# A helical minibinder on a PIN domain

The binder covers a mostly helical surface of a PIN domain-containing protein from Sphingomonadaceae. Leucine, isoleucine and tyrosine side chains lie there beside glycine-containing loops, with charged residues around them.

Target sequence: MFVLDASVLLALLLGEAGTRQVAAAVRGAEMSIVNLCEVITKLAEGGADPDAVYGIAISYGVRVQAFREAHAIEVARLRPLTKHLGLSLGDRTCLAQGRFSALPILTADARMASADIGLDIRMIR

The starting binder has 63 residues and meets this surface with two helices.

Starting sequence: MSPEMEKLIRLFKKGVTGVFNIQARKGNLEAMKNIVAAHADFLKELAPDLLEELKAKVKEAEQ

Here is the predicted structure of the unmutated complex.
């Protein structure tokens, strides 16, 4: 079981090379509503309908997680530890979710995988 | 088929078409193929005309 960042779901939905085998890992994986919002936003900027993007994202079996007060606090705590990597609020939300769920994180972003914060963070390719 | 199910199928078709078109505009043939393959089983059952349309667009792009 995994926590996904936006980069993984984006790569999968957009059919990027090397993501074919990732679909099984995505089924039942957790994803923060913040990271899903980033995916929907990005694809909508590309011309896709936001409601439709949400529908196909859910069809992969992603378990959407609420953003809570504990996440907001942890996201703030993570900033000094990850500032050198340039991780966004959304990236740090994914890290917080992985910590709270005690699950490995999947990412397509080498900056995320470089975070030295005691989490299991794996590149999908 | 219920009106709710028909709406869900329309949204699914729109979503697949949307991500396909993003990659088609970039000329990313491999991604176009992967998107069709990822959704082929659902499209074959729920929207076979769309499946054939997307396959035809992939073939056109290969030439």
């Amino acid at each position: 079981m995994f926590v996904l960042d936006a980069s993984v779901l984006l790569a999968l939905l957009l059919g990027e090379a090397g993501t074919r085998q990732v679909a099984a890992a995505v089924r039942g994986a957790e994803m923060s509503i913040v990271n899903l919002c980033e995916v929907i936003t990005k694809l909508a900027e590309g011309g896709a309908d936001p409601d439709a993007v949400y529908g196909i994202a859910i069809s992969y079996g992603v378990r959407v997680q609420a953003f809570r007060e504990a996440h907001a606090i942890e996201v703030a705590r993570l900033r000094p530890l990850t500032k050198h990597l340039g991780l966004s609020l959304g990236d740090r939300t994914c890290l917080a979710q992985g910590r709270f769920s005690a699950l490995p994180i999947l990412t397509a972003d080498a900056r995320m995988a470089s975070a030295d914060i005691g989490l299991d963070i794996r590149m999908i390719r | 088929m219920s009106p709710e199910m028909e709406k869900l199928i329309r949204l699914f078709k729109k979503g697949v078409t949307g991500v396909f078109n993003i990659q088609a505009r970039k000329g990313n043939l491999e991604a176009m193929k992967n998107i069709v393959a990822a959704h082929a089983d659902f499209l074959k059952e729920l929207a076979p005309d769309l499946l054939e349309e997307l396959k035809a667009k992939v073939k056109e792009a290969e030439q």

All structures here are computed, and every statement about binding rests on prediction rather than measurement. Each candidate is compared with the reference, the best design so far, and its swaps carry forward only if it becomes the new reference.

## Around the target's Leu14

The first candidate carries Ile35Leu in the binder's second helix, where isoleucine rests against the target's Leu14 and Gly15. The swap is predicted to impair binding. Leucine keeps both neighbors and also reaches Leu13, so lost contact is no explanation; isoleucine's branching may simply fit better.

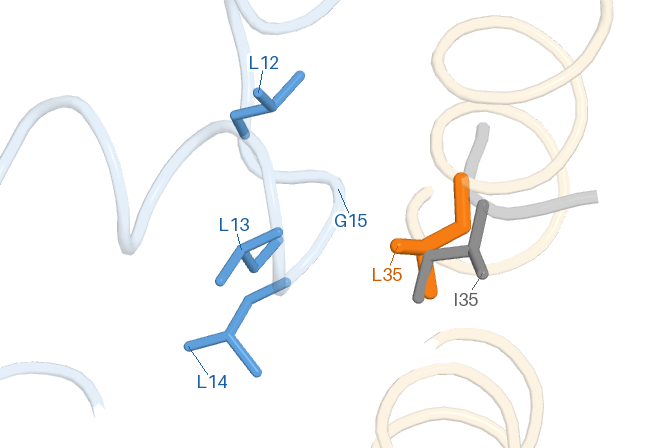
Ile35Leu beside target Leu12, Leu13, Leu14 and Gly15, with the old side chain gray, the new one orange and target residues blue. Throughout, dashed lines are the polar contacts of just the one model drawn; a bond that most other predictions lack is treated as absent in the text.

Gln23Leu/His39Ile replaces a glutamine that hydrogen-bonds to the backbone of target Leu14 and a histidine that bonds to target Tyr60. Together they are predicted to impair binding severely. The binder cannot be placed reliably, so its new contacts are unknown. Neither aliphatic side chain can form hydrogen bonds, a plausible cause.

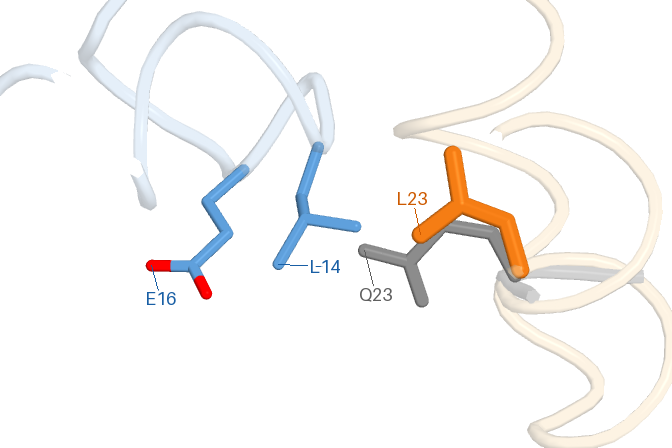
Gln23Leu near target Leu14 and Glu16, with the variant laid onto the earlier design's pose.

## Along the target's Ile56 helix and Gly15 loop

In Phe12Arg/Glu30Arg, the outgoing phenylalanine lies on target Ile56, while the glutamate only grazes Gly15. This candidate is predicted to improve binding and becomes the reference. Arg12 brushes target Ile56 and Ser59, and Arg30 finds no lasting partner. These contacts do not explain the gain, though added positive charge may suit the site's acidic residues.

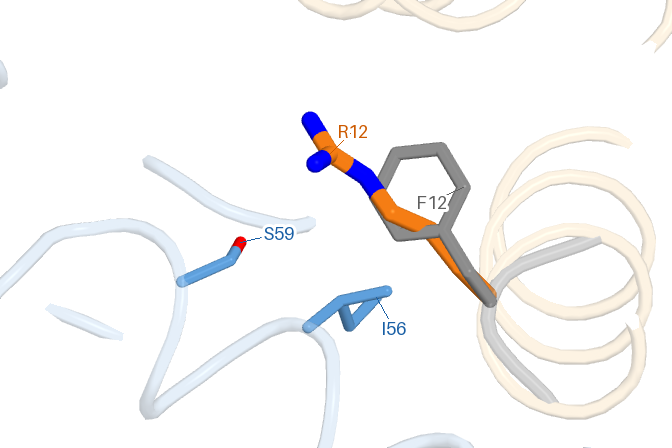
Phe12Arg beside target Ile56 and Ser59.

Lys14Tyr/Gly15Phe alters the first helix, where lysine leans on target Asp49 and Ala52 and glycine skims Ala52 and Ile56. Predicted binding is greatly impaired. Tyr14 makes no stable contact, whereas Phe15 meets target Leu13, Ala52, Val53 and Ile56. Binder Lys26 gains a salt bridge to Glu16, but binder Val19, Ala31 and His39 lose packing, suggesting that the added bulk shifts both helices.

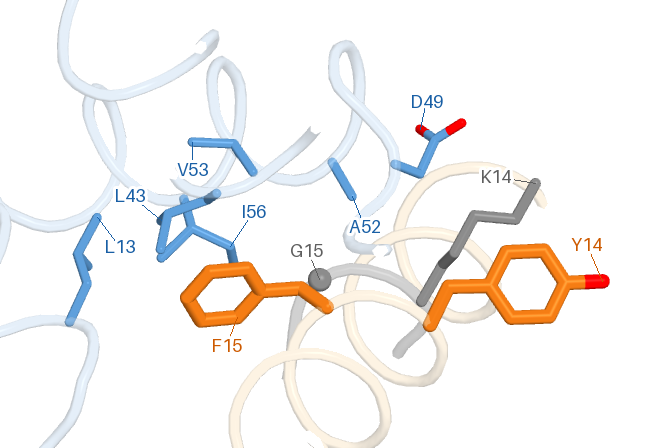
Lys14Tyr/Gly15Phe among target Leu13, Leu43, Asp49, Ala52, Val53 and Ile56.

Next comes Gln23Phe/Asn34Gln. In the reference, Gln23 hydrogen-bonds to the target's Leu14 backbone and Glu16, and Asn34 to its Gly15 backbone. The pair is predicted to impair binding sharply, and no dependable arrangement of the complex emerges. Bonds to backbone demand precise reach, which neither a nonpolar ring nor a longer amide is likely to supply.

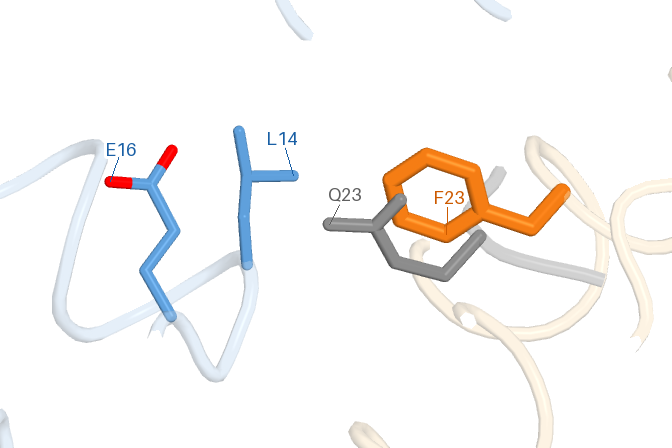
Gln23Phe beside target Leu14 and Glu16.

Arg12Phe/Phe42Leu exchanges an arginine in light contact with target Ile56 and Ser59, and a phenylalanine with no consistent partner. Binding is predicted to improve, making this the reference, with Arg30 retained. The restored Phe12 covers target Ile56 and Ser59, Leu42 settles against Ser59 and Tyr60, and binder Leu8 and Val16 join the same target helix. Broader nonpolar packing probably helps, although neither swap can be credited alone.

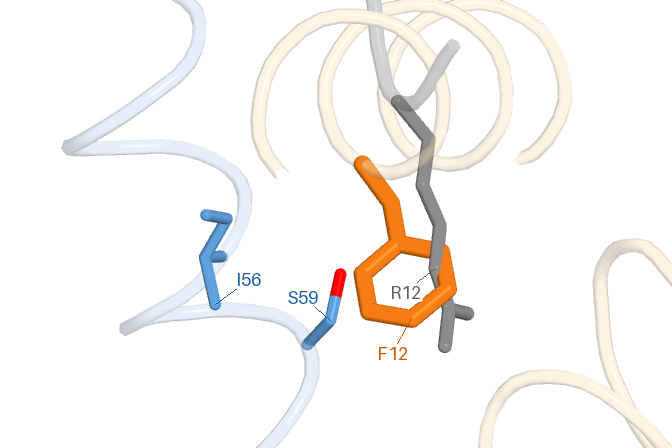
Arg12Phe beside target Ile56 and Ser59.

## The glycine loops and their flanks

Ile22Val/Ala31Thr changes an isoleucine lying against target Gly46 and an alanine just within reach of Leu14 and Gly15. A large impairment of binding is predicted. Val22 touches target Gly46 and Gly47, and Thr31 grazes Leu14. Despite gains along the second helix, binder Gln23 and Arg25 lose their hydrogen bonds to the target backbone, which may be the decisive cost.

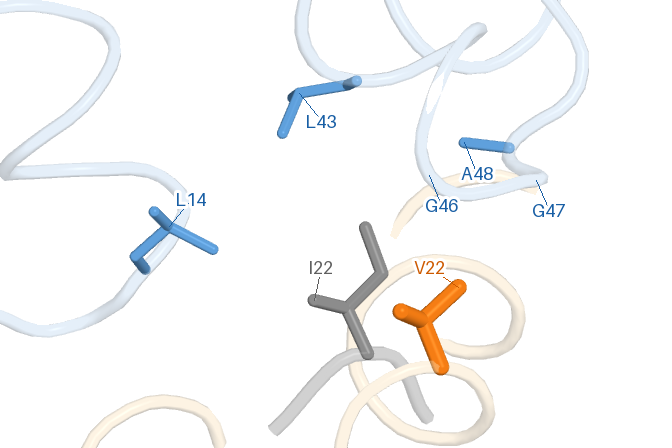
Ile22Val among target Leu14, Leu43, Gly46, Gly47 and Ala48.

Gln23Arg/Ala31Val replaces the same alanine along with the glutamine bonded to the backbone of target Leu14. It is predicted to impair binding heavily. Arg23 stays against Leu14 and forms a salt bridge with target Glu16, but the backbone bond is gone and Val31 has no regular contact. An exposed charge pair may be a poor substitute for that bond, though valine could share the blame.

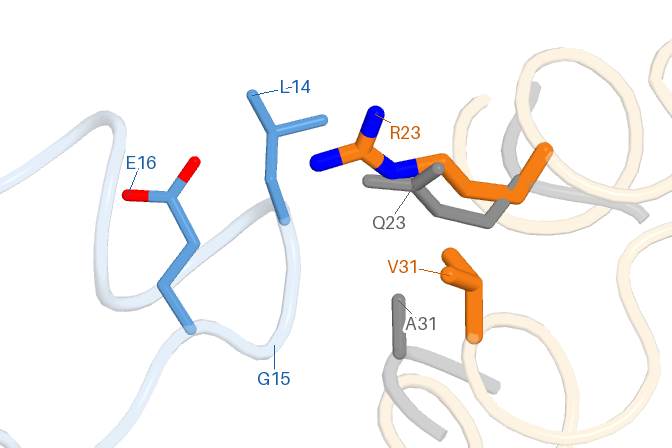
Gln23Arg/Ala31Val near target Leu14, Gly15 and Glu16.

Lys13Arg/Ala37Ser involves a lysine without a settled target partner and an alanine that brushes target Arg20. Predicted binding is essentially unchanged, so the reference stands. Arg13 is likewise unengaged and Ser37 keeps the same faint contact, as might be expected of conservative swaps at the margin.

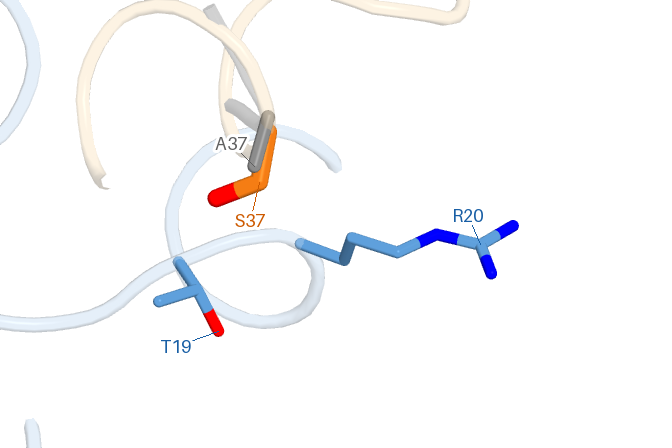
Ala37Ser beside target Thr19 and Arg20.

## The nonpolar contacts

With Ile35Ser/Leu42Trp, the second helix exchanges an isoleucine resting on target Leu14 and a leucine resting on Ser59 and Tyr60. The combination is predicted to impair binding greatly. Neither new residue holds on to the target, and binder Leu8 and Val16 lose their packing too. Serine may be too small and polar, tryptophan too bulky, or both.

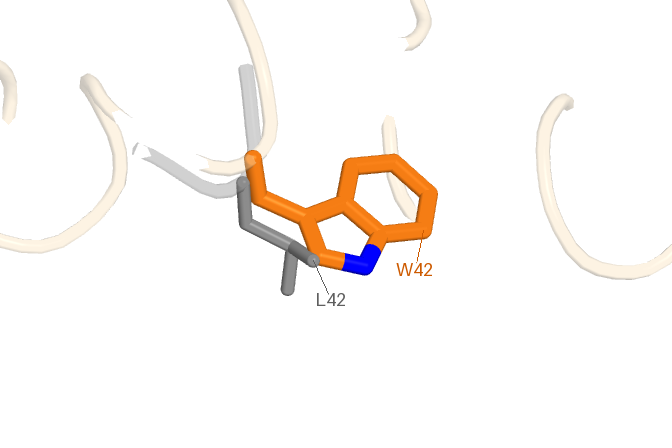
Leu42Trp, with the old binder laid onto the new pose.

Val16Met changes a single first-helix residue that sits against target Ile56. It is predicted to improve binding, and the candidate becomes the reference. Methionine keeps that contact, while binder Gln23 bonds to target Glu16, Ala38 meets Thr19, and His39 bonds to the Leu12 backbone. Binder Lys14 loses its salt bridge to Asp49, and Val19 leaves target Leu13. The longer, flexible side chain may let both helices seat more favorably.

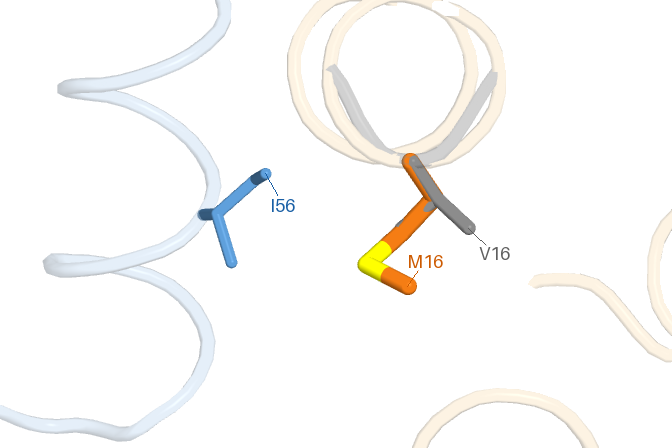
Val16Met beside target Ile56.

## The charged rim

Leu11Met replaces a first-helix leucine lying across target Asp51 and Ala52. It makes little difference to predicted binding and is not kept. Methionine touches the same residues, although binder Leu8 slips off Gly55. A flexible nonpolar chain of similar volume appears to serve equally well.

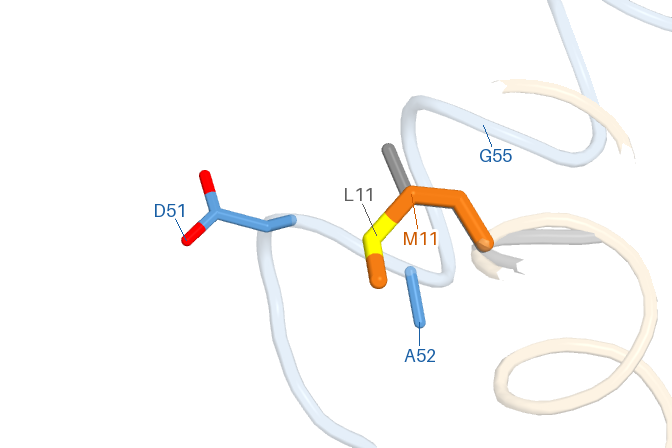
Leu11Met beside target Asp51, Ala52 and Gly55.

In Ala31Gly/Ala38Asn, the first alanine skims target Leu14 and Gly15, and the second rests on Thr19. Binding is predicted to stay about level, leaving the reference in place. Gly31 remains marginal, while Asn38 hydrogen-bonds to the target's Thr19 and Leu12 backbone. Losses may offset this: binder Ile22 parts from target Leu14, Gln23 from Glu16, and Asp41 from Arg20.

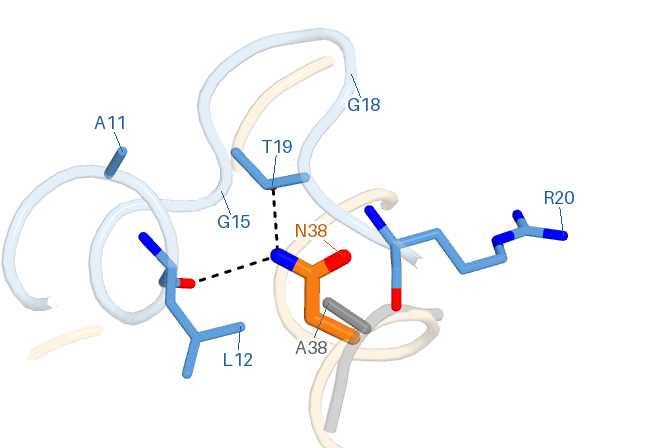
Ala38Asn among target Ala11, Leu12, Gly15, Gly18, Thr19 and Arg20.

Leu11Phe/Asp41Trp puts aromatic rings in place of the leucine on target Asp51 and Ala52 and the aspartate paired with Arg20. This is predicted to impair binding severely. Phe11 keeps the leucine's neighbors, but Trp41 only grazes target Arg27, and binder Ala38 loses Thr19. The missing salt bridge is a likely contributor, though bulk at either position could also disturb the fit.

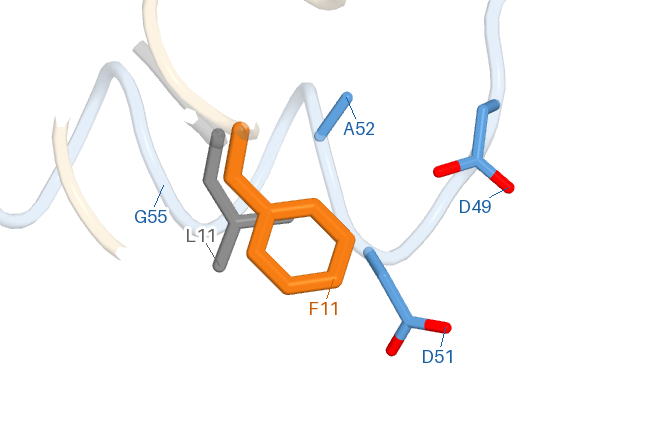
Leu11Phe near target Asp49, Asp51, Ala52 and Gly55.

Lys14Val/Ala40Glu changes the lysine against target Asp49 and Ala52 and an alanine with no persistent contact. Predicted binding hardly moves, and neither swap is retained. Val14 keeps only Ala52, while Glu40 forms a salt bridge with target Arg20. That new pairing may balance the removal of a positive charge near Asp49.

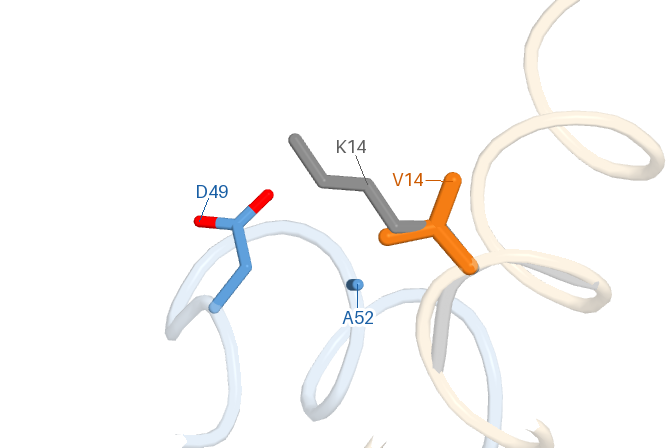
Lys14Val beside target Asp49 and Ala52.

Leu11His/Leu42Phe replaces the leucine on target Asp51 and Ala52 and the one on Ser59 and Tyr60. The candidate is predicted to impair binding. His11 makes only glancing contact, while Phe42 keeps its predecessor's partners and adds target Arg27. Looser packing by the more polar histidine may be responsible, but the ring might also disturb binder His39, which leaves target Leu13.

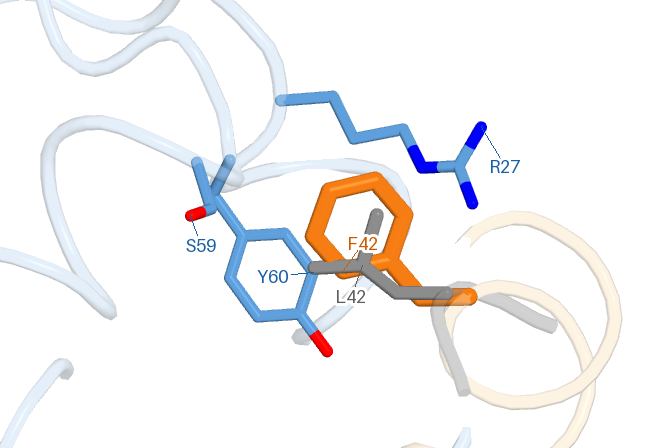
Leu42Phe beside target Arg27, Ser59 and Tyr60.

## The interface as a whole

The best design is the Val16Met candidate, which differs from the start by Val16Met/Glu30Arg/Phe42Leu. Its interface is modelled with confidence, and the swaps together are predicted to improve binding greatly.

Final sequence: MSPEMEKLIRLFKKGMTGVFNIQARKGNLRAMKNIVAAHADLLKELAPDLLEELKAKVKEAEQ

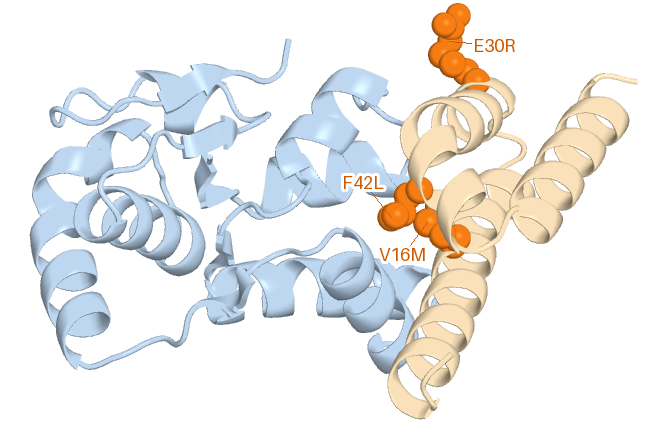
The final complex, with the target pale blue, the binder pale orange and side chains that differ from the start as orange spheres.

The predictions favor a binder that combines nonpolar packing with precise hydrogen bonds to the target's backbone. Binder Leu8, Phe12, Met16 and Leu42 cover the target helix from Gly55 to Tyr60, with leucine or methionine at binder position 11 beside them. Binder Ile22 and Ile35 rest on target Leu14, and isoleucine is preferred to leucine at position 35.

The favored polar residues are Gln23, Arg25, Asn34 and His39, which bond to the backbone of target Leu14, Gly46, Gly15 and Leu12 respectively; His39 also bonds to Tyr60. At the rim, the binder's acidic Asp41 and Glu45 pair with target Arg20 and Arg27.

The predictions disfavor replacing Gln23, shrinking Ile22 or Ile35, and placing large rings at binder positions 15, 41 or 42, although these warnings all come from paired swaps. An added contact is no guarantee of better predicted binding, especially when existing hydrogen bonds or packing are lost along the way.